Scientist: The target is a bacterial acetyltransferase: MYNYVKYFFLQIYGFLLFKKRVGVFGLFKVGNIKNVKIGDNCAINPGVYISARNDVQIGDNVILSINCMLLDSSLDVSLYVQSCPKVPYLNSSTLIKDNVWIGAGAIILPGVTIEKFSIVAAGSVVTKNVPAYTVVAGNPAKIIKKLKEKN

The starting design is a 64-residue minibinder: MRRRRREFSEERLLEIAQQLIQAADNGDTREIRRDMSQLRRMLKEYEDDIDDEIIEFIRAVLSL

In silico complex, binder last:
């Protein structure tokens, strides 16, 4: 059995993409890797999608759970009719700060900043910035809990 | 250019790594052996075009 083969090549896979060691636990997709910055001690689980058409920044100790999506580009709905037949795009940096946990299947919309020590519940669609030490859930995600700061 | 050759070599290496990960997931030992042979050939031909840190890491894997 070559279980250690998978483990080592996942490390190579992450290193080739990020030019640093990242905890990669399965294949994931990234649009333009040059537009991604990622900190230390992060974990990327299988099926993660990072659009990276513009700018995606990920801090230290971030966990990206299975099938979550980090988006930094979408349709600009406010201009859709006026721009037709040209498709208007909203490009806005997405920032995931230190010690954030993004739950399985969560979707982070363009321009969202998730501040340190916050948790996005599985399956949530985050449309607005998330303050530090905060748990959000739902579609659209809403604050459901404040976390105590560490002493 | 050196930068362009490095990018080309690293793209090929990434493809081989993806193939190995998929083969390991499938338990396909014949594909693993084939992909490892491809990796050894790539190192023999393109080692100077690949980042030294990446080469060191791959050689550790191949010694296992």
């Amino acid at each position: 059995m070559y279980n250690y083969v998978k483990y080592f090549f996942l490390q190579i896979y992450g290193f080739l993409l990020f030019k640093k060691r990242v905890g990669v636990f399965g294949l994931f997709k990234v649009g333009n890797i040059k537009n991604v910055k990622i900190g230390d001690n992060c974990a990327i689980n299988p099926g993660v999608y990072i659009s990276a058409r513009n700018d995606v920044q990920i801090g230290d100790n971030v966990i990206l759970s299975i099938n979550c999506m980090l988006l930094d580009s979408s349709l600009d709905v406010s201009l859709y009719v006026q721009s037709c037949p040209k498709v208007p795009y909203l490009n806005s940096s997405t920032l995931i700060k230190d010690n954030v946990w993004i739950g399985a299947g969560a979707i982070i919309l363009p321009g969202v900043t998730i501040e340190k020590f916050s948790i996005v519940a599985a399956g949530s669609v985050v449309t607005k910035n998330v303050p530090a030490y905060t748990v959000v859930a739902g579609n659209p995600a809403k604050i459901i809990k404040k976390l105590k700061e560490k002493n | 250019m050196r930068r362009r050759r490095r990018e080309f070599s690293e793209e090929r290496l990434l493809e081989i790594a993806q193939q190995l990960i998929q083969a390991a997931d499938n338990g396909d030992t014949r594909e693993i052996r084939r992909d490892m042979s491809q990796l050894r050939r790539m190192l023999k031909e393109y080692e100077d075009d690949i980042d030294d840190e990446i080469i060191e890491f791959i050689r550790a894997v191949l010694s296992l």

Where do they meet?

Colleague: The binder's three helices gather around a largely hydrophobic helical stretch near the target's N-terminus, including F8, F9, I12, Y13, F15 and L16, with K6, K19 and R21 at its edges. All structures and binding changes here are computational predictions, not measurements. Each variant is built on the best design so far, the incumbent, and compared with it.

Scientist: Summarise what the binder mutations L14→F and E53→D do.

Colleague: Greatly reduced predicted binding, with no reliable pose. L14, in helix 1, rests on target Y13, L16 and L17, and E53, in helix 3, on target F15. A ring may crowd the first site, or shorter aspartate may fall short at the second.

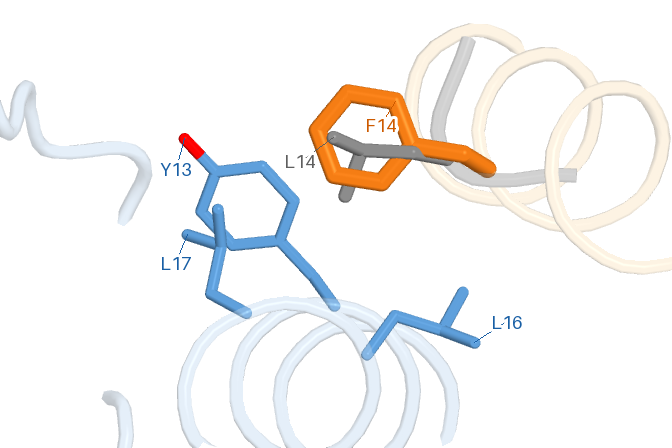
L14→F beside target Y13, L16 and L17, with the old side chain gray, the new one orange and target residues blue. Dashes in these pictures mark polar contacts in a single prediction; the discussion ignores those that don't recur across predictions.

Scientist: Does F57→M hurt binding?

Colleague: No, it is predicted to help, and this becomes the incumbent. In helix 3, methionine keeps the phenylalanine's contacts with target Q11, I12 and R21, while binder E53 gains a salt bridge to that arginine. The flexible chain may leave room for the charges to pair.

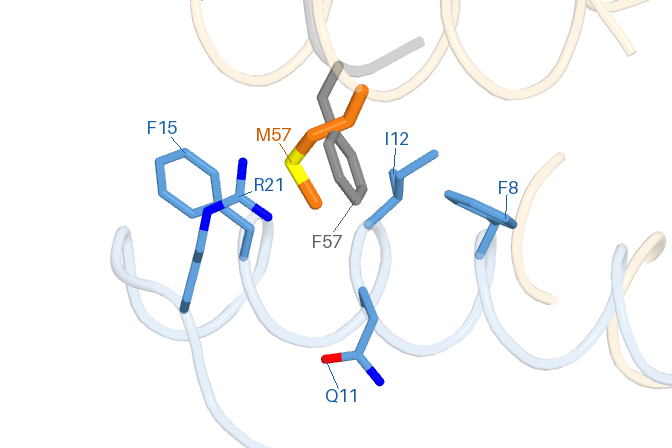
F57→M with target F8, Q11, I12, F15 and R21.

Scientist: What would you expect from E10→D?

Colleague: Roughly unchanged binding, so the incumbent stays. Both acids reach from helix 1 to touch target L16 and form a salt bridge with target K19, so the shorter one apparently suffices.

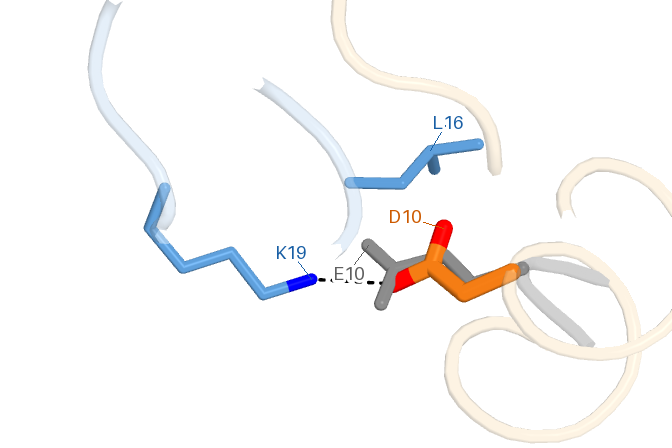
E10→D with target L16 and K19.

Scientist: Verdict on R12→E with L64→Q?

Colleague: Beneficial in the model, and both carry forward. The binder's terminal leucine only grazes target Y4 and F8, whereas glutamine settles against Y4. Position 12, in helix 1, makes no lasting contact either way, though an acid could suit the site's positive charge. Neither mutation can be credited alone.

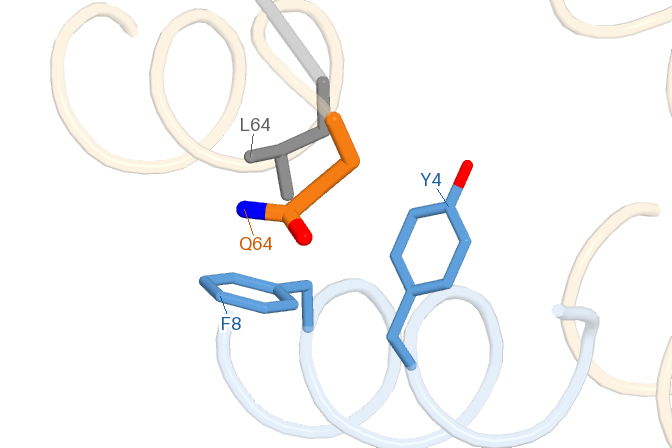
L64→Q with target Y4 and F8.

Scientist: How do Q18→L, D25→E and M36→K together compare with the incumbent?

Colleague: They probably underperform it by far, and no dependable pose emerges. In helix 1, Q18 lies against target Y13 and D25 pairs with target K6. M36, in helix 2, covers target V5 and F9. Putting a charge on that greasy patch is my main suspect.

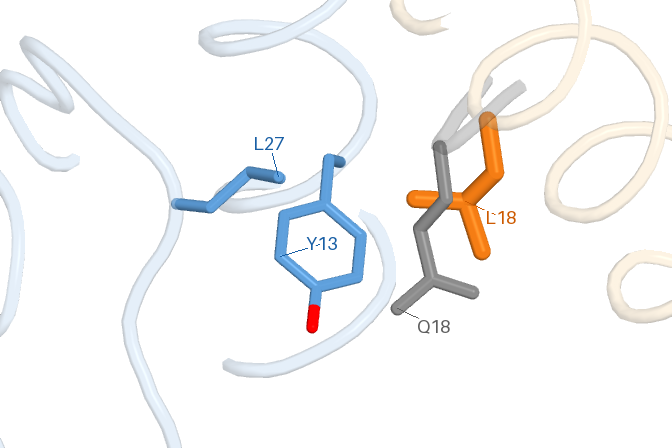
Q18→L with target Y13 and L27.

Scientist: Does combining Q18→I, A24→Q and D51→I disrupt association?

Colleague: Yes, severely, in the prediction, leaving no trustworthy pose. Besides replacing the glutamine on target Y13, it enlarges A24, which sits against target K6 and may have little room. D51, in a binder loop, only brushes target F15.

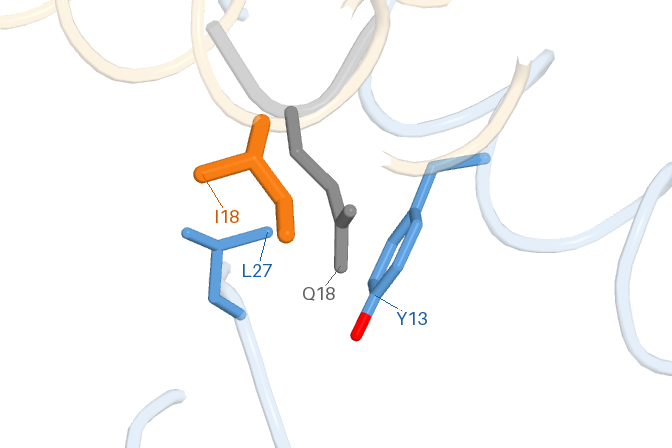
Q18→I, laid onto the earlier design's pose, with target Y13 and L27.

Scientist: Summarise the consequence of Q18→I, A24→G and I54→Y.

Colleague: Sharply reduced predicted binding, and the placement is uncertain. Along with the change beside target Y13, glycine removes the methyl touching target K6 and may loosen helix 1. Tyrosine may be too large where I54, in helix 3, meets target F15 and L16.

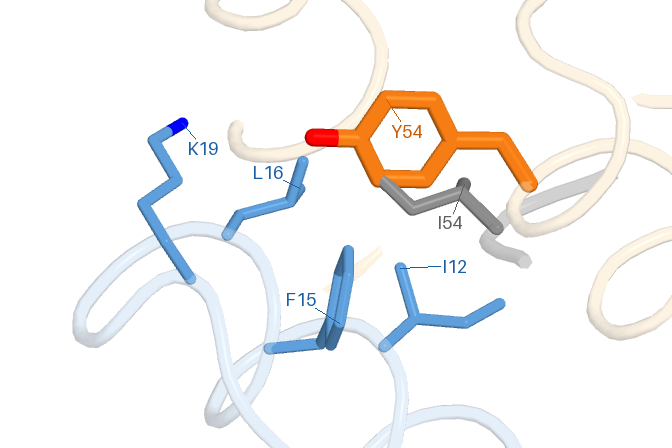
I54→Y with target I12, F15, L16 and K19.

Scientist: Do D51→G and I54→R hurt?

Colleague: Yes, modelled binding falls steeply, without a convincing pose. D51 has little contact to lose, so I suspect the arginine, which brings bulk and charge to target F15 and L16. Glycine could also alter the loop.

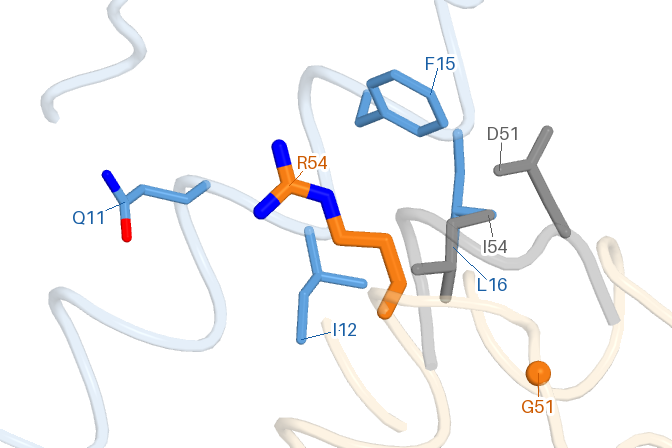
I54→R and D51→G with target Q11, I12, F15 and L16.

Scientist: What should I expect from E10→Q with Q22→F?

Colleague: Weaker binding, likely. Q10 still touches target L16 but loses the salt bridge to target K19. Further along helix 1, Q22 skims target L27, and phenylalanine finds no stable partner. Since aspartate serves at 10, the missing charge is a plausible cause.

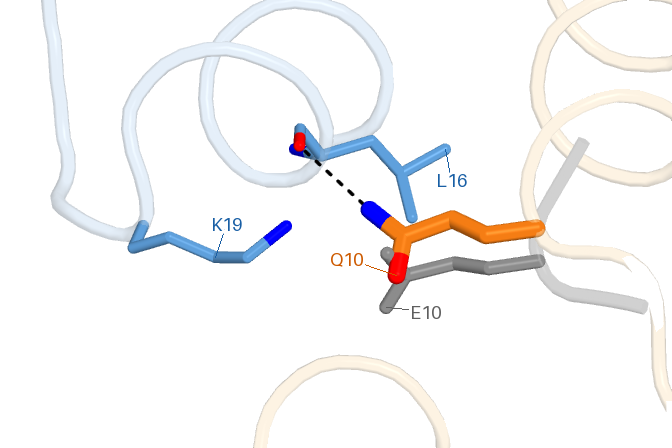
E10→Q with target L16 and K19.

Scientist: Verdict on L20→R plus E53→K?

Colleague: Highly detrimental in the model, with no reliable pose. Arginine replaces a helix 1 leucine lying on hydrophobic target V5 and F9. Lysine puts a like charge beside target R21, where E53 makes its salt bridge. Either could be costly.

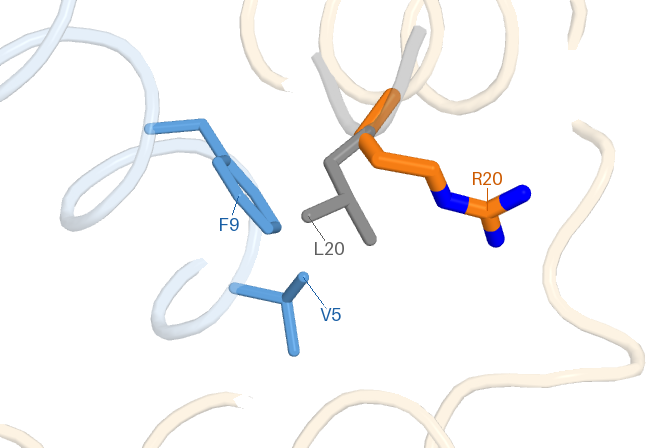
L20→R with target V5 and F9.

Scientist: Evaluate M36→F, E53→Y and V61→K against the incumbent.

Colleague: The variant probably falls far below it, and cannot be placed with confidence. It adds a rigid ring by target V5 and F9, and removes the acid paired with target R21. It also puts a charge where V61, in helix 3, nestles among target Y4, F8 and F9. Their separate effects are unknown.

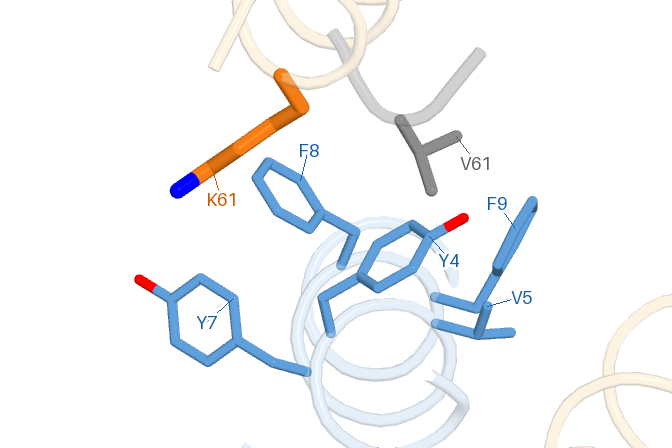
V61→K, laid onto the earlier design's pose, with target Y4, V5, Y7, F8 and F9.

Scientist: Do I21→F, D51→V and A60→W disrupt association?

Colleague: Yes, the predicted loss is large and the pose unresolved. I21, in helix 1, fits among target F9, L10, Y13 and L27, and A60, in helix 3, abuts target F8. Big rings could overfill either spot, which seems likelier than trouble at peripheral D51.

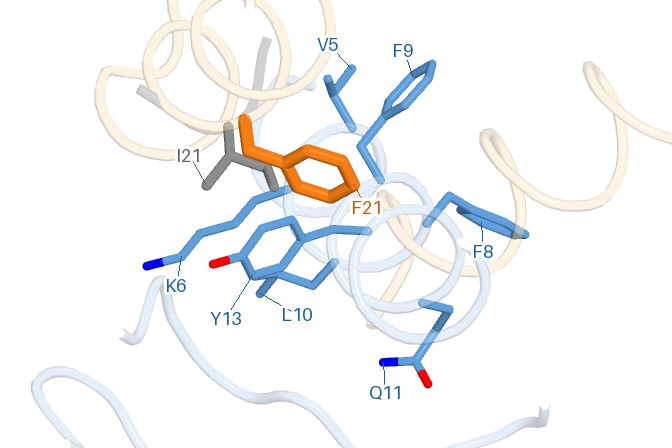
I21→F, laid onto the earlier design's pose, with target V5, K6, F8, F9, L10, Q11 and Y13.

Scientist: Summarise the effect of T29→A.

Colleague: Essentially unaltered predicted binding, so the incumbent stands. Both side chains lean from helix 2 onto target Y2, suggesting the hydroxyl is dispensable.

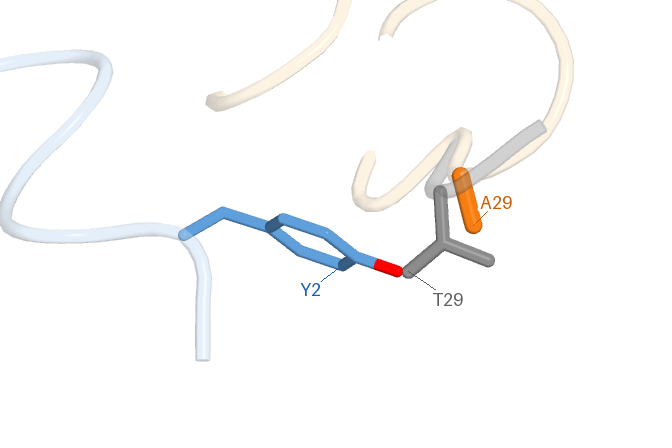
T29→A with target Y2.

Scientist: Does V61→I hurt?

Colleague: Yes, it weakens predicted binding. Isoleucine keeps target F8 and F9 but loses Y4. Binder M57 slips off target R21, and binder T29 trades its packing on target Y2 for a hydrogen bond. One extra carbon may be enough to shift the fit.

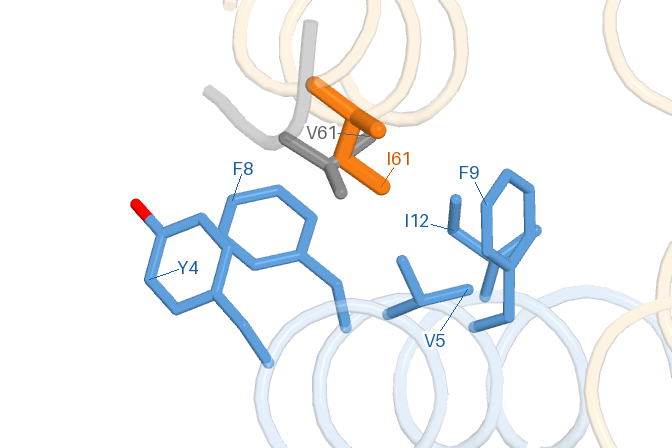
V61→I with target Y4, V5, F8, F9 and I12.

Scientist: What would you expect from Q18→R?

Colleague: About the same binding, so it isn't kept. Arginine holds target Y13 and adds L27, which binder Q22 now also contacts, but binder M57 loses target R21. The gains and loss may cancel.

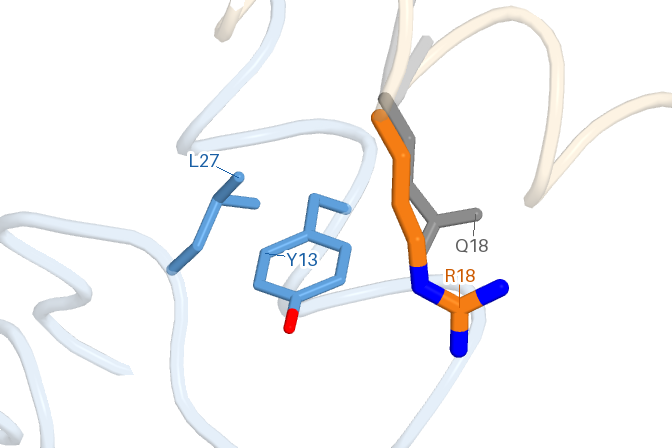
Q18→R with target Y13 and L27.

Scientist: Verdict on L20→I?

Colleague: Neutral in the model, and the incumbent remains. Isoleucine gives up target V5 but keeps F9, while binder Q22 picks up target L27. A similarly sized hydrophobe seems adequate here.

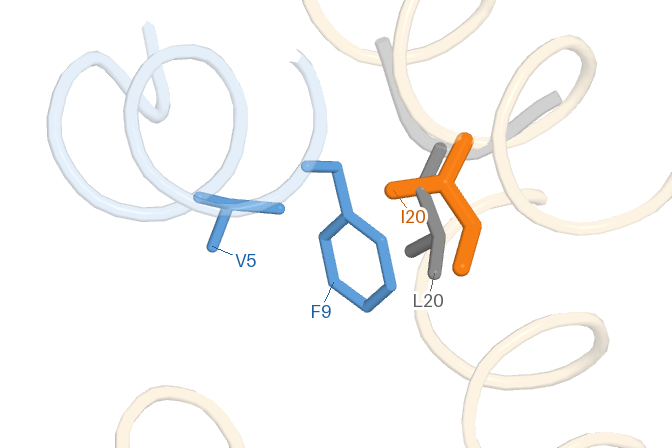
L20→I with target V5 and F9.

Scientist: How does L14→A with D25→E compare?

Colleague: It probably underperforms the incumbent. Alanine scarcely reaches target Y13 and L16 and loses L17. Binder I21 also loses target Y13, although binder T29 gains a hydrogen bond to target Y2. E25 preserves the salt bridge to target K6, so the hollow left at 14 is the likelier cause.

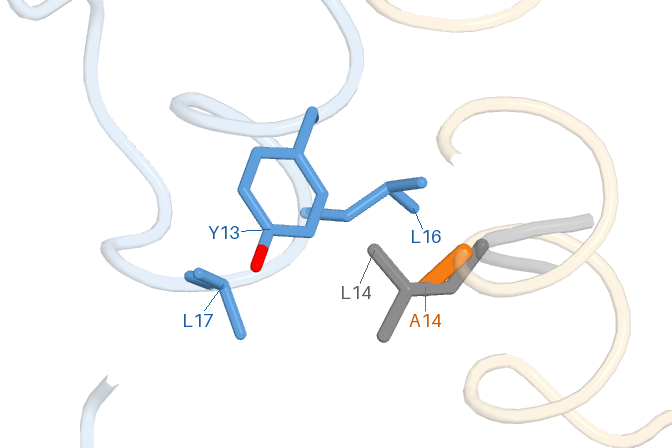
L14→A with target Y13, L16 and L17.

Scientist: Do D25→E, T29→A and V61→A together disrupt association?

Colleague: No, they are predicted to promote it, and all three enter the incumbent. E25 touches target K6 without the salt bridge, and A29 stays on target Y2. A61 keeps target F8 and F9 while releasing Y4, and binder Q64 gains target F8. With T29→A neutral alone and isoleucine at 61 unfavorable, a smaller residue there may let helix 3 seat better, but no variant isolates that.

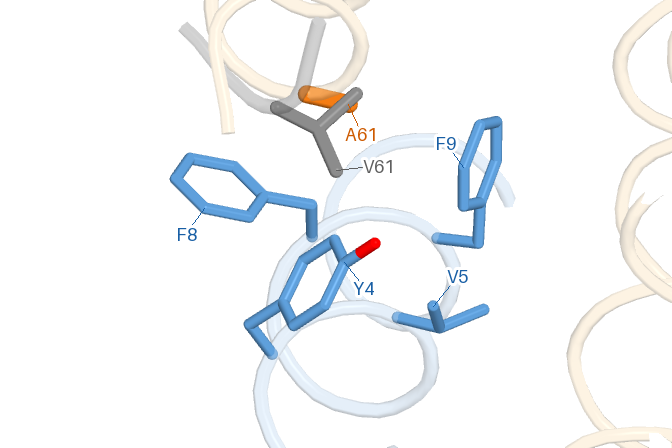
V61→A with target Y4, V5, F8 and F9.

Scientist: Summarise the consequence of Q18→F with M57→H.

Colleague: Much reduced predicted binding. F18 keeps target L27 but loses Y13. H57 keeps target Q11 and I12 but loses F15 and R21. New contacts from binder D51 to target F15 and binder E53 to target R21 evidently don't compensate. Both sites may prefer flexible chains to rings.

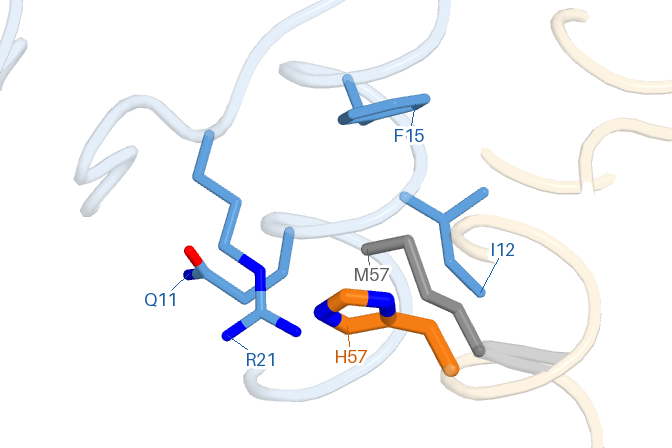
M57→H with target Q11, I12, F15 and R21.

Scientist: Which design is best overall?

Colleague: The one carrying R12→E, D25→E, T29→A, F57→M, V61→A and L64→Q, whose interface is confidently modelled and whose predicted binding is far better than the start's: MRRRRREFSEEELLEIAQQLIQAAENGDAREIRRDMSQLRRMLKEYEDDIDDEIIEMIRAALSQ

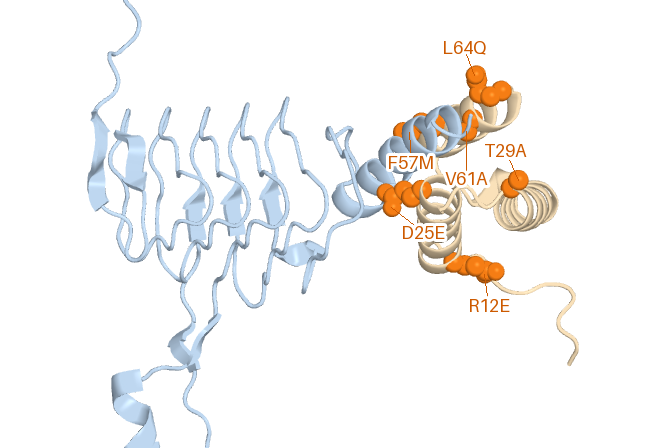
The final complex, with the target pale blue, the binder pale orange and side chains that differ from the start as orange spheres.

Scientist: So what does this target want from a binder?

Colleague: The predictions favor snug, mostly aliphatic cover for its hydrophobic stretch. That means binder L14 on target Y13, L16 and L17, binder L20, I21 and M36 around target F9, and binder I54 on target F15 and L16. Flexible methionine beats phenylalanine at binder 57, and the best design has alanines at 24, 29, 60 and 61, with Q64 against target Y4 and F8.

At the rim, they favor acids at binder 10 and 53, facing target K19 and R21. The salt bridge to target K6 appears optional, and binder 18 accepts long polar chains, glutamine or arginine.

Avoid positive charges on the hydrophobic face, large rings in its close-fitting sites, trimming binder L14 or enlarging position 61. Only the last of those warnings rests on a single mutation, so treat the others as inferences.